Engineer: The target is a DUF1488 domain-containing protein from Burkholderiaceae, and the binder is a nanobody. Both are numbered sequentially along the chain shown.

Target sequence: MQINFPKEVPEYSGRELTLAFPAMVDGERVECMITAEALEDHFGAASPRIEDMLGAFSTHRERIEAATRRLLSETGAQCVVLRSGYVRFYEANWRA

Starting binder sequence: QVQLVESGGGLVQPGGSLRLSCAASGSISAYIVRGWYRQAPGKQRELVAHIFIRGGANYADSVKGRFTISRDNAKNTVYLQMNSLKPEDTAVYYCNEFDLDDGDPDDPDYDGYQSWGQGTQVTVSS

Co-folded model of the target and the binder:
């Protein structure tokens, strides 16, 4: 499984309180999302406001993408959402 | 309501092997993580291994290279192959599952989903 992350600006959703960003999984585009709660809990976002979410994402993009790569690899899902619980598991068990 | 049933425990000599099985009732989910924990008399329960839906695995350092976790999704069953057994491996072995979205079940404040089997005894003695 080959996973790459295009360096696009994430798309904000105020309704879902998420940032969406793409991954390419074996050449297919897959939508990935990270919740405001995950950004606040693990990546330093001060609030769920768009500027705080985007700032946290931009600052920690490499770490977010590493956690996302692992989630895609372990689940094989066509769409994934990084929630605070998963990020906590990843940081405790897989980040080395 | 998921039921987890362990089997395959027993008495074995040091250096021997055993294979544990854990059959689960219910549906397979991509976010459900299965695993094995063990508890020796007078000790706290400790993680042995986790396995994910696609077969990725995580091992405690004390069993790495000797134990192998595997799964058969068609049978909804997880296995633990235990080789090169030592007296220190003597414990009750518990099958477990948790939801990856709920966090780390080894966190003291964890309040997410978990399910446990009743355990199977493994004894390594001469």
């Amino acid at each position: 499984m080959q996973i790459n992350f295009p360096k696009e600006v994430p798309e904000y959703s105020g309704r879902e309180l998420t940032l969406a960003f793409p991954a390419m999984v074996d050449g297919e585009r897959v939508e990935c999302m990270i919740t405001a709660e995950a950004l606040e809990d693990h990546f330093g976002a001060a609030s769920p406001r768009i500027e705080d979410m985007l700032g946290a994402f931009s600052t920690h993009r490499e770490r977010i993408e590493a956690a996302t790569r692992r989630l895609l690899s372990e689940t094989g899902a066509q769409c994934v959402v990084l929630r605070s619980g998963y990020v906590r598991f990843y940081e405790a068990n897989w980040r080395a | 309501q998921v039921q987890l049933v362990e089997s395959g425990g027993g008495l074995v000599q040091p250096g021997g092997s055993l294979r544990l099985s854990c059959a689960a009732s219910g549906s397979i989910s991509a976010y459900i993580v299965r695993g094995w924990y063990r508890q020796a008399p007078g000790k706290q329960r400790e993680l042995v291994a986790h396995i994910f839906i696609r077969g990725g695995a995580n091992y405690a350092d004390s069993v790495k290279g000797r134990f192998t976790i595997s799964r058969d999704n068609a049978k909804n069953t997880v296995y633990l192959q235990m080789n090169s057994l030592k007296p220190e491996d003597t414990a009750v072995y518990y099958c477990n599952e948790f939801d990856l979205d709920d966090g780390d079940p080894d966190d003291p404040d964890y309040d997410g989903y978990q399910s446990w089997g009743q355990g199977t005894q493994v004894t390594v003695s001469s």

Analyst: Every structure and every binding outcome we discuss is a prediction computed from modelled complexes of the two proteins, not a measurement.

Engineer: First step: D101E, D102Y and D104N, all in CDR3. Is predicted binding to the target preserved, improved or reduced?

Analyst: Improved, according to the predictions, so all three carry forward. Asp101 and Asp102 had only grazed the target near Arg83. Glu101 now forms a salt bridge with Arg83, and Tyr102 rests against the same residue. Asn104 gives up Asp104's hydrogen bond to Asn93 and most of its contact with Phe89. Elsewhere, the binder's Tyr31 gains a hydrogen bond to the backbone of Cys79, and Leu100 reaches Leu71. The likely reason is better use of Arg83, whose positive charge suits glutamate, though the three mutations aren't separated.

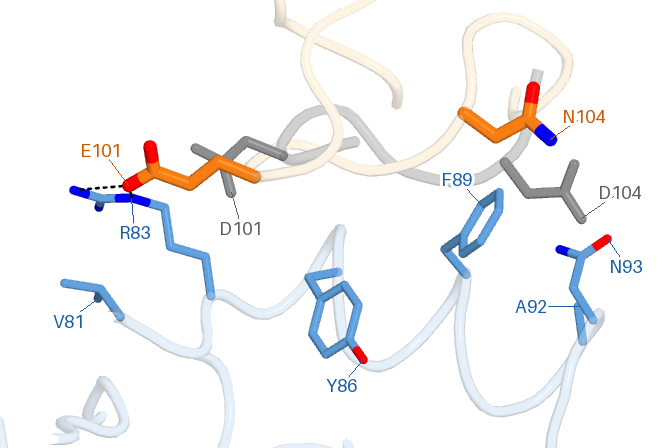
Close-up of D101E and D104N near target residues Arg83, Phe89 and Asn93, with old side chains gray, new ones orange and the target's residues blue. Throughout, dashed lines are the polar contacts of just the one model drawn; a bond that most other predictions lack is treated as absent in the text.

Engineer: Next, F52A in CDR2 with G103N in CDR3. What does the pair do to the binder's predicted affinity?

Analyst: Lowers it, by a large predicted margin, so the best design so far stays. Phe52 lies against Glu74, Phe89 and Trp94 of the target, while Gly103 only brushes Gly85, Tyr86 and Phe89. With both changed, the model finds no dependable placement for the binder, so there are no new contacts to read. Losing the large aromatic side chain at 52 probably hurts, but Asn103 may share the blame.

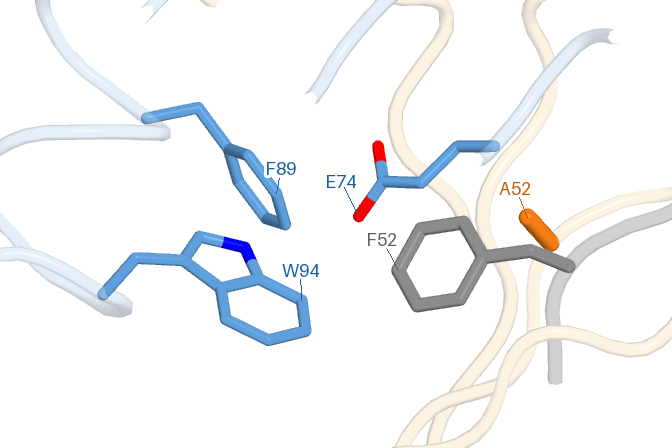
Close-up of F52A beside target residues Glu74, Phe89 and Trp94.

Engineer: Do Y31L, in CDR1, and E101L cost us anything in predicted binding to the target?

Analyst: Yes, much of the binding is predicted to be lost, and neither is kept. Tyr31 sits on Leu71 and Thr75 and hydrogen-bonds to the backbone of Cys79; Glu101 holds its salt bridge with Arg83. The variant's pose can't be trusted, so what replaces those contacts is unknown. Leucine has neither tyrosine's ring nor glutamate's charge, which plausibly weakens both places.

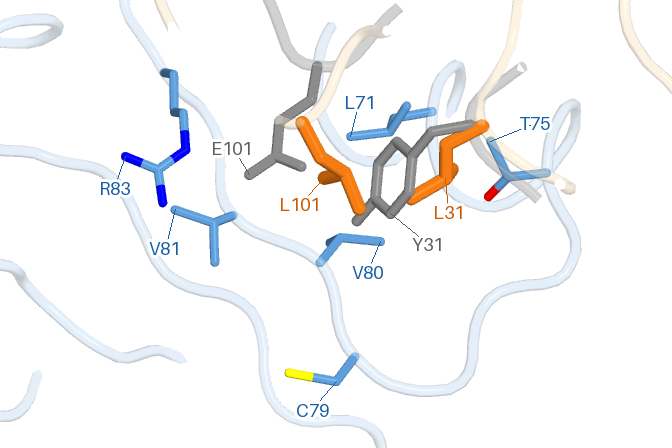
Close-up of Y31L and E101L, with target residues Leu71, Thr75, Cys79 and Arg83 among those drawn.

Engineer: Would ordering Y31R, F98M and Y102Q together give me a better binder than the best design so far?

Analyst: No, a much worse binder is expected, and the best design so far is unchanged. The binder's Phe98 packs against the target's Phe89, Tyr102 covers Arg83, and Tyr31 has the contacts just described. The modelling yields no reliable arrangement for the variant. All three mutations remove an aromatic ring, a plausible common cause, but the step can't say which loss matters most.

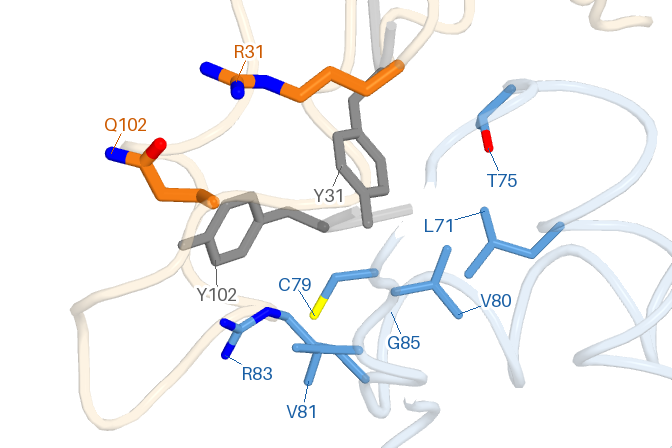
Close-up of Y31R and Y102Q, with target residues Leu71, Thr75, Cys79 and Arg83 among those drawn.

Engineer: Now A30P in CDR1 and G103I in CDR3. Does this pair reduce the binder's predicted affinity for the target?

Analyst: Yes, affinity seems to decrease sharply in the predictions, so both are dropped. Pro30 still meets Thr75, as Ala30 did, and Ile103 even gains contact with Gly85 and Phe89. Against that, Leu100 loses Leu71. The added bulk at 103 may disturb its neighbours, but these contacts don't really account for so large a drop.

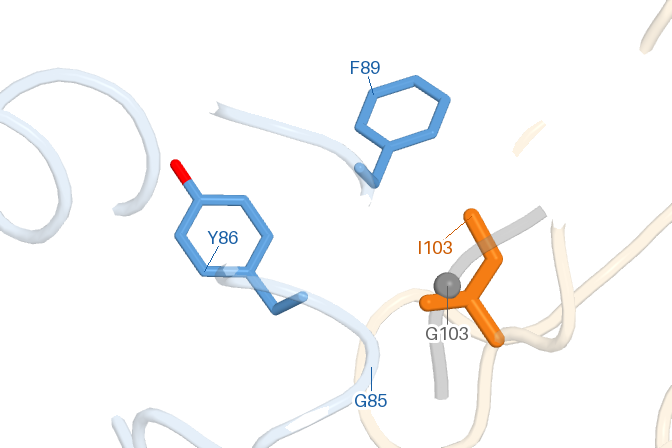
Close-up of G103I beside target residues Gly85, Tyr86 and Phe89.

Engineer: Then Y102S, G103W and P105D, all in CDR3. Is predicted binding preserved, improved or reduced?

Analyst: Reduced, and heavily, by the predictions; we keep the best design so far. Tyr102 covers Arg83, Gly103 makes its light contacts, and Pro105 has no lasting contact with the target. The variant gives no interface firm enough to interpret. Serine is too small to replace tyrosine's surface, and tryptophan is far bulkier than glycine, so either could contribute.

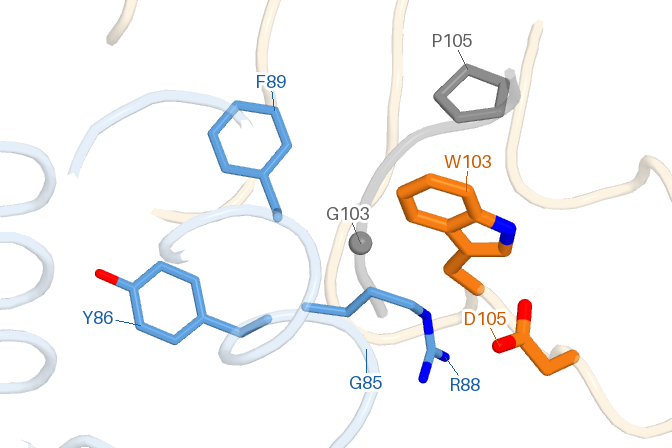
Close-up of G103W and P105D, with the variant laid onto the earlier design's pose, near target residues Gly85, Tyr86, Arg88 and Phe89.

Engineer: What would H50V, in CDR2, and F98T, in CDR3, do to the binder's predicted affinity?

Analyst: Lower it, again by a wide predicted margin, and neither is adopted. His50 and Phe98 both pack on the target's Phe89. The variant has no trustworthy pose to compare. Valine and threonine are smaller and have no ring, so the binder probably covers Phe89 less well, though the two positions can't be judged separately.

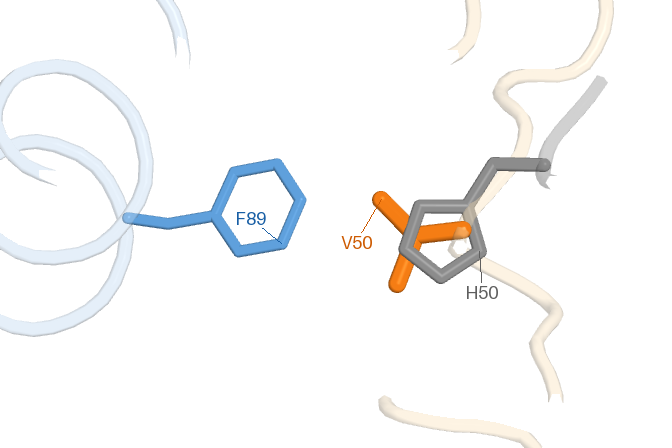
Close-up of H50V beside target residue Phe89.

Engineer: Do N104Q and D109L, both in CDR3, cost us anything in predicted binding?

Analyst: No, the design is predicted to gain binding, and both mutations carry forward. Asn104 had barely met Phe89; Gln104 packs on it and hydrogen-bonds to Asn93. Asp109 had no steady contact, whereas Leu109 lies against Arg88. One contact goes: the binder's Asn58 loses its hydrogen bond to Trp94. Leucine probably gains by covering the nonpolar part of the arginine side chain, but the credit is shared.

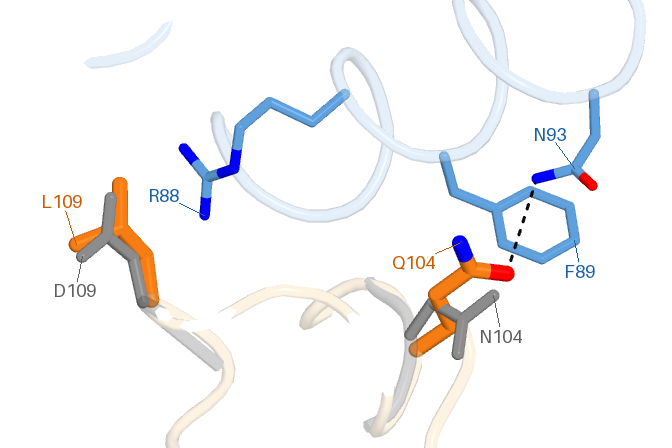
Close-up of N104Q and D109L near target residues Arg88, Phe89 and Asn93.

Engineer: Would ordering L100G plus G103L, both in CDR3, give me a better binder than that one?

Analyst: No, the predictions point to a far worse binder, so the best design so far stands. Leu100 packs on Leu71, Tyr86 and Phe89, and Gly103 merely skims the surface. Once again the binder's position can't be modelled with confidence. Glycine has no side chain to fill leucine's place, which is a likely weakness, but Leu103 changes at the same time.

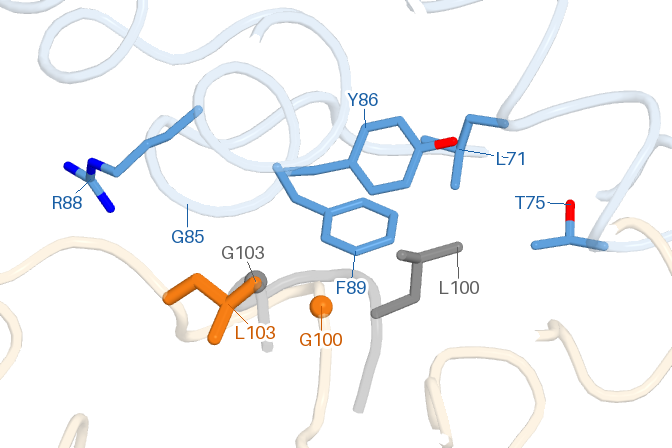
Close-up of L100G and G103L, with target residues Leu71, Tyr86 and Phe89 among those drawn.

Engineer: Does Y31F in CDR1, with Q104G in CDR3, reduce the binder's predicted affinity for the target?

Analyst: No, affinity seems to increase in the predictions, and both become part of the best design so far. Phe31 loses tyrosine's hydrogen bond to the Cys79 backbone but keeps Leu71 and Thr75 and adds Ala77 and Val80. Gly104 drops the contacts Gln104 had made with Phe89 and Asn93. Asn58 regains its bond to Trp94, while Glu101 loses its salt bridge with Arg83. A less polar ring plausibly suits the largely nonpolar surroundings of position 31, but this step doesn't isolate it.

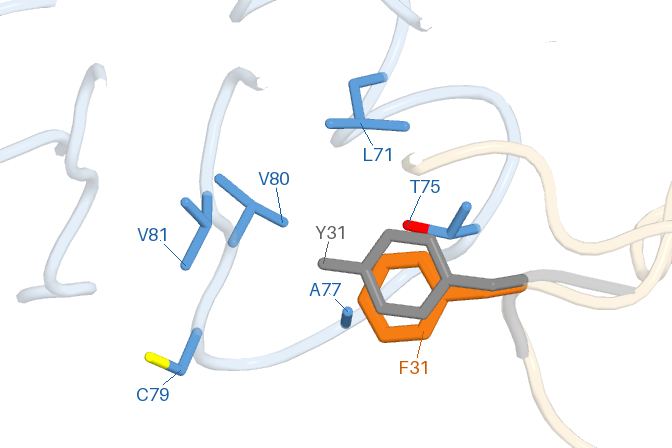
Close-up of Y31F, with target residues Leu71, Thr75, Ala77, Cys79 and Val80 among those drawn.

Engineer: Next come A30G in CDR1, and D107G and L109W in CDR3. Is predicted binding preserved, improved or reduced?

Analyst: Reduced by a large margin in the predictions, and none is kept. Asp107 makes a salt bridge with Arg88, which Gly107 cannot. Trp109 only grazes Arg88, where Leu109 had packed, and Gly30 has a weaker hold on Thr75 than Ala30. Tyr102 does gain a hydrogen bond to Arg83. The missing negative charge opposite Arg88 is a likely part of the loss.

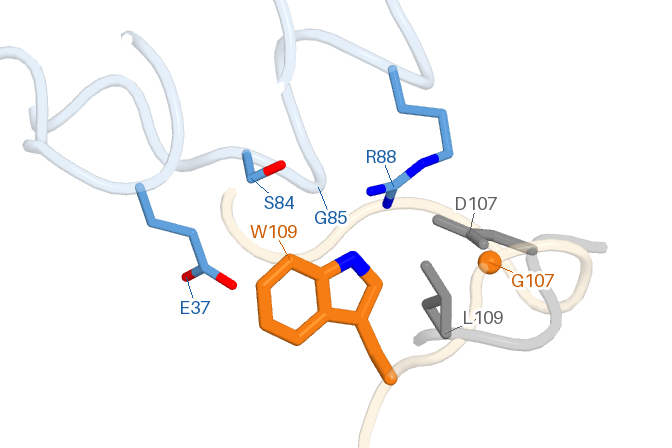
Close-up of L109W and D107G, with target residues Glu37, Ser84, Gly85 and Arg88.

Engineer: What do F98R and G103R, two arginines in CDR3, do to the binder's predicted affinity?

Analyst: They lower it greatly, as modelled, and the best design so far remains. Phe98 sits on Phe89, and Gly103 lightly touches Gly85, Tyr86 and Phe89. The variant's interface is too uncertain to describe. A charged side chain is probably a poor substitute for a nonpolar ring against Phe89, though Arg103 may be equally at fault.

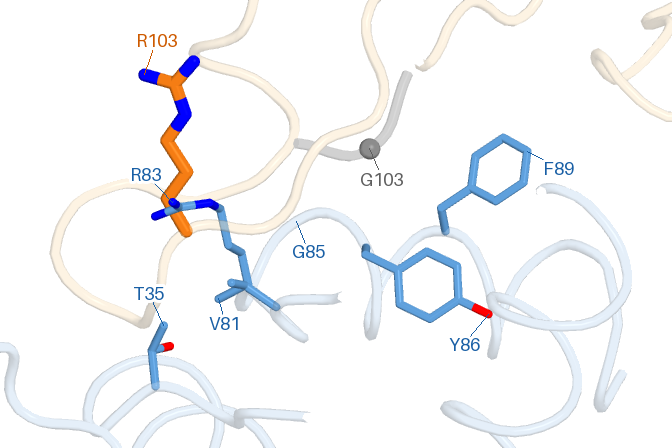
Close-up of G103R, with the variant laid onto the earlier design's pose, and target residues Arg83, Gly85, Tyr86 and Phe89 among those drawn.

Engineer: Do I53V in CDR2 and L109I in CDR3 cost us anything in predicted binding?

Analyst: Yes, some binding is predicted to be lost, though less drastically than in the last step. Neither is carried forward. Val53 still packs on Thr75, as Ile53 did. Ile109 only skims Arg88, where Leu109 had packed. That weaker contact is the likelier reason, since leucine and isoleucine are equally nonpolar and differ only in shape.

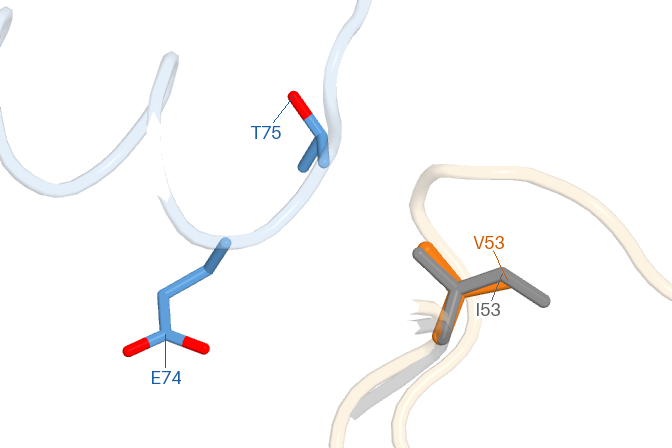
Close-up of I53V beside target residues Glu74 and Thr75.

Engineer: Would ordering A30G, N58Q and G103E give me a better binder than the best design so far?

Analyst: No, a far worse one is predicted, so nothing changes. Ala30 rests on Thr75, Asn58 hydrogen-bonds to Trp94, and Gly103 makes its slight contacts. No credible pose emerges for the variant. Glutamate brings both size and charge to a spot beside Tyr86 and Phe89, which may be unwelcome, but three changes at once leave the cause open.

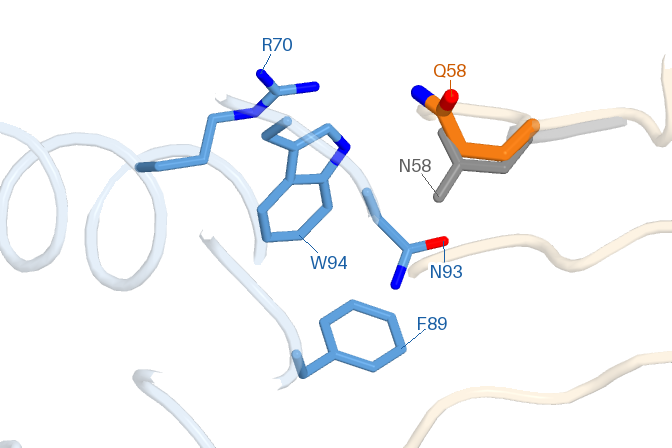
Close-up of N58Q, with the variant laid onto the earlier design's pose, near target residues Arg70, Phe89, Asn93 and Trp94.

Engineer: Does F31V, paired with G103H, reduce the binder's predicted affinity for the target?

Analyst: Yes, affinity seems to fall steeply in the predictions, and both are rejected. Phe31 packs on Leu71, Thr75, Ala77 and Val80. How Val31 would sit is unclear, because the modelled complex isn't dependable. Valine is nonpolar too, but smaller and without a ring, so it probably covers less of that patch. His103 could also be responsible.

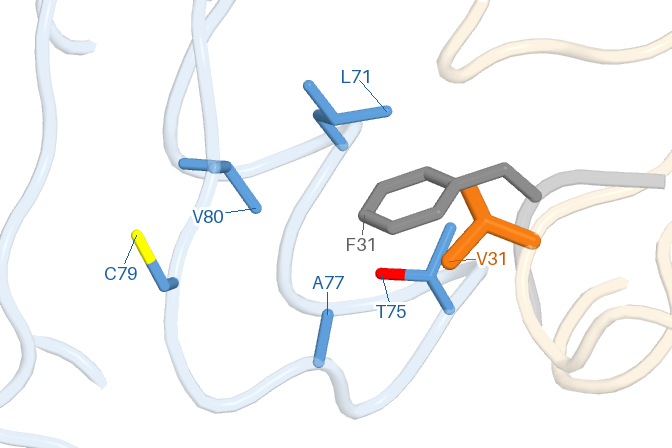
Close-up of F31V, with the variant laid onto the earlier design's pose, near target residues Leu71, Thr75, Ala77, Cys79 and Val80.

Engineer: Now G56L in CDR2 and D107T in CDR3. Is predicted binding preserved, improved or reduced?

Analyst: Reduced, with a large predicted drop, so the best design so far holds. Leu56 touches Glu74 as faintly as Gly56 did. Thr107 loses the salt bridge with Arg88, Leu109 no longer packs there, and Asn58 loses its bond to Trp94. Tyr102 gains a hydrogen bond to Arg83. Uncharged threonine can't replace aspartate's attraction to Arg88, a plausible main cause.

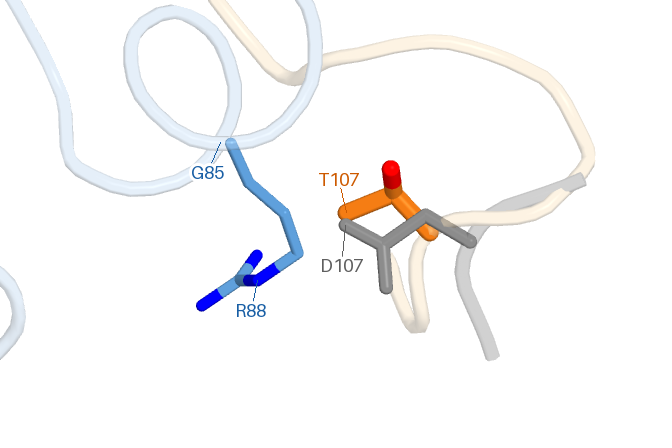
Close-up of D107T beside target residues Gly85 and Arg88.

Engineer: What do Y102S and L109D, both in CDR3, do to the binder's predicted affinity?

Analyst: They lower it, a plain rather than drastic predicted loss, and neither is kept. Ser102 only brushes Arg83, Gly85 and Tyr86, where Tyr102 had packed on Arg83. Asp109, the starting residue restored, has no steady contact, while Leu109 had packed on Arg88. Glu101 gains contact with Val81. Less side-chain surface over the two arginines probably explains the loss.

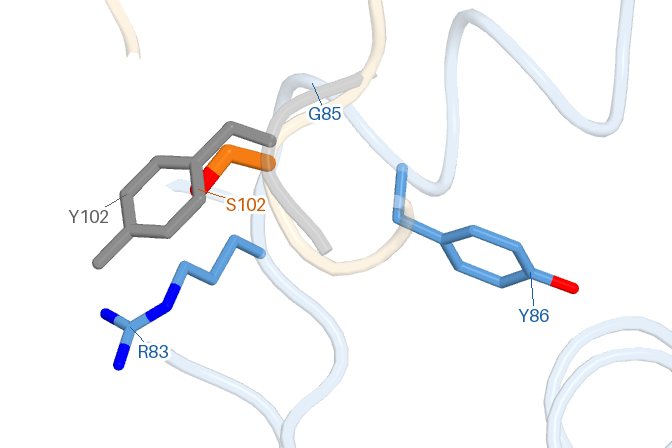
Close-up of Y102S beside target residues Arg83, Gly85 and Tyr86.

Engineer: Do F52I and N58H, both in CDR2, cost us anything in predicted binding?

Analyst: Yes, a great deal of binding is predicted to be lost, and the best design so far is retained. Phe52 packs on Glu74, Phe89 and Trp94, and Asn58 hydrogen-bonds to Trp94. The model can't place this variant securely. Isoleucine is nonpolar but has no ring to set against Phe89 and Trp94, a likely handicap, with His58 an unresolved second factor.

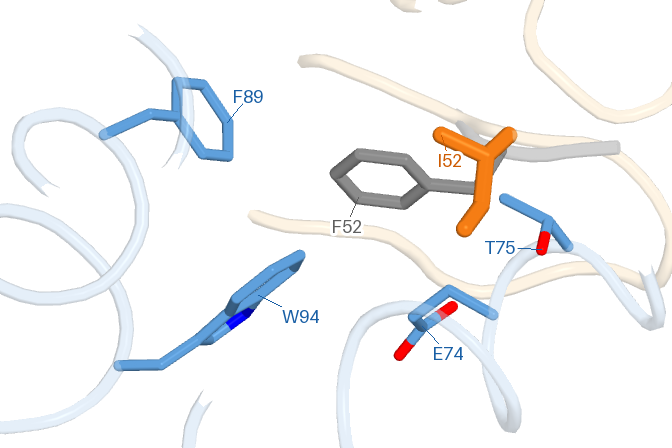
Close-up of F52I, with the variant laid onto the earlier design's pose, near target residues Glu74, Thr75, Phe89 and Trp94.

Engineer: Would ordering E101Q and Y102I give me a better binder than the best design so far?

Analyst: No, a worse binder, by a plain predicted margin, so neither is adopted. Gln101 keeps the hydrogen bond that Glu101 makes to the backbone of Val81. Ile102 loses Arg83 and only grazes Gly85 and Tyr86, while Asn58 now packs on Trp94. Losing tyrosine's aromatic surface over Arg83 is the likelier reason, though the lost charge at 101 may matter too.

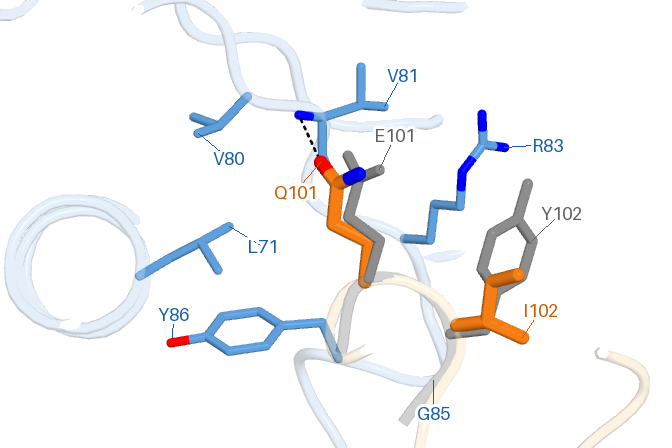
Close-up of E101Q and Y102I, with target residues Val81, Arg83, Gly85 and Tyr86 among those drawn.

Engineer: So which design is the overall best, and how does it differ from the start?

Analyst: It is the one set by Y31F and Q104G. Relative to the start it carries Y31F, D101E, D102Y, D104G and D109L, and it is predicted to bind far better.

Final binder sequence: QVQLVESGGGLVQPGGSLRLSCAASGSISAFIVRGWYRQAPGKQRELVAHIFIRGGANYADSVKGRFTISRDNAKNTVYLQMNSLKPEDTAVYYCNEFDLEYGGPDDPLYDGYQSWGQGTQVTVSS

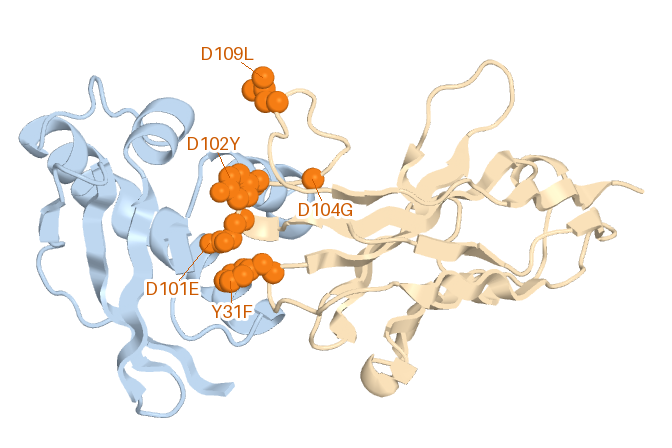
The whole final complex, with the target pale blue, the binder pale orange and the side chains that differ from the start as orange spheres.

Engineer: What does this target want from a binder?

Analyst: The predictions favor an aromatic and nonpolar core around the target's Phe89. Phe52, His50, Phe98 and Leu100 supply it, and Phe52 also covers Trp94. Every replacement tried at these positions came with a large predicted loss. Position 31 favors a ring over Leu71 and Thr75: phenylalanine did well, while leucine, arginine and valine did not.

The target's arginines want different partners. For Arg88, keep a negative charge at 107, since glycine and threonine both fared badly, and leucine at 109, where tryptophan, isoleucine and aspartate all made weaker contact. For Arg83, keep tyrosine at 102; glutamine, serine and isoleucine all came with losses. Glutamate at 101 looks useful, but its salt bridge with Arg83 seems dispensable, because the best design lacks it.

Avoid side chains at 103. Everything tried in place of glycine, whether small, bulky, polar or charged, accompanied a large predicted drop. Position 104 is more forgiving: even glycine is accepted there, so contact with Asn93 appears optional. Arg54, which bonds to the Ser73 backbone, was never varied, so its importance is untested.

One doubt covers all of this: every step combined mutations, so these are patterns across steps, not proven effects of single residues.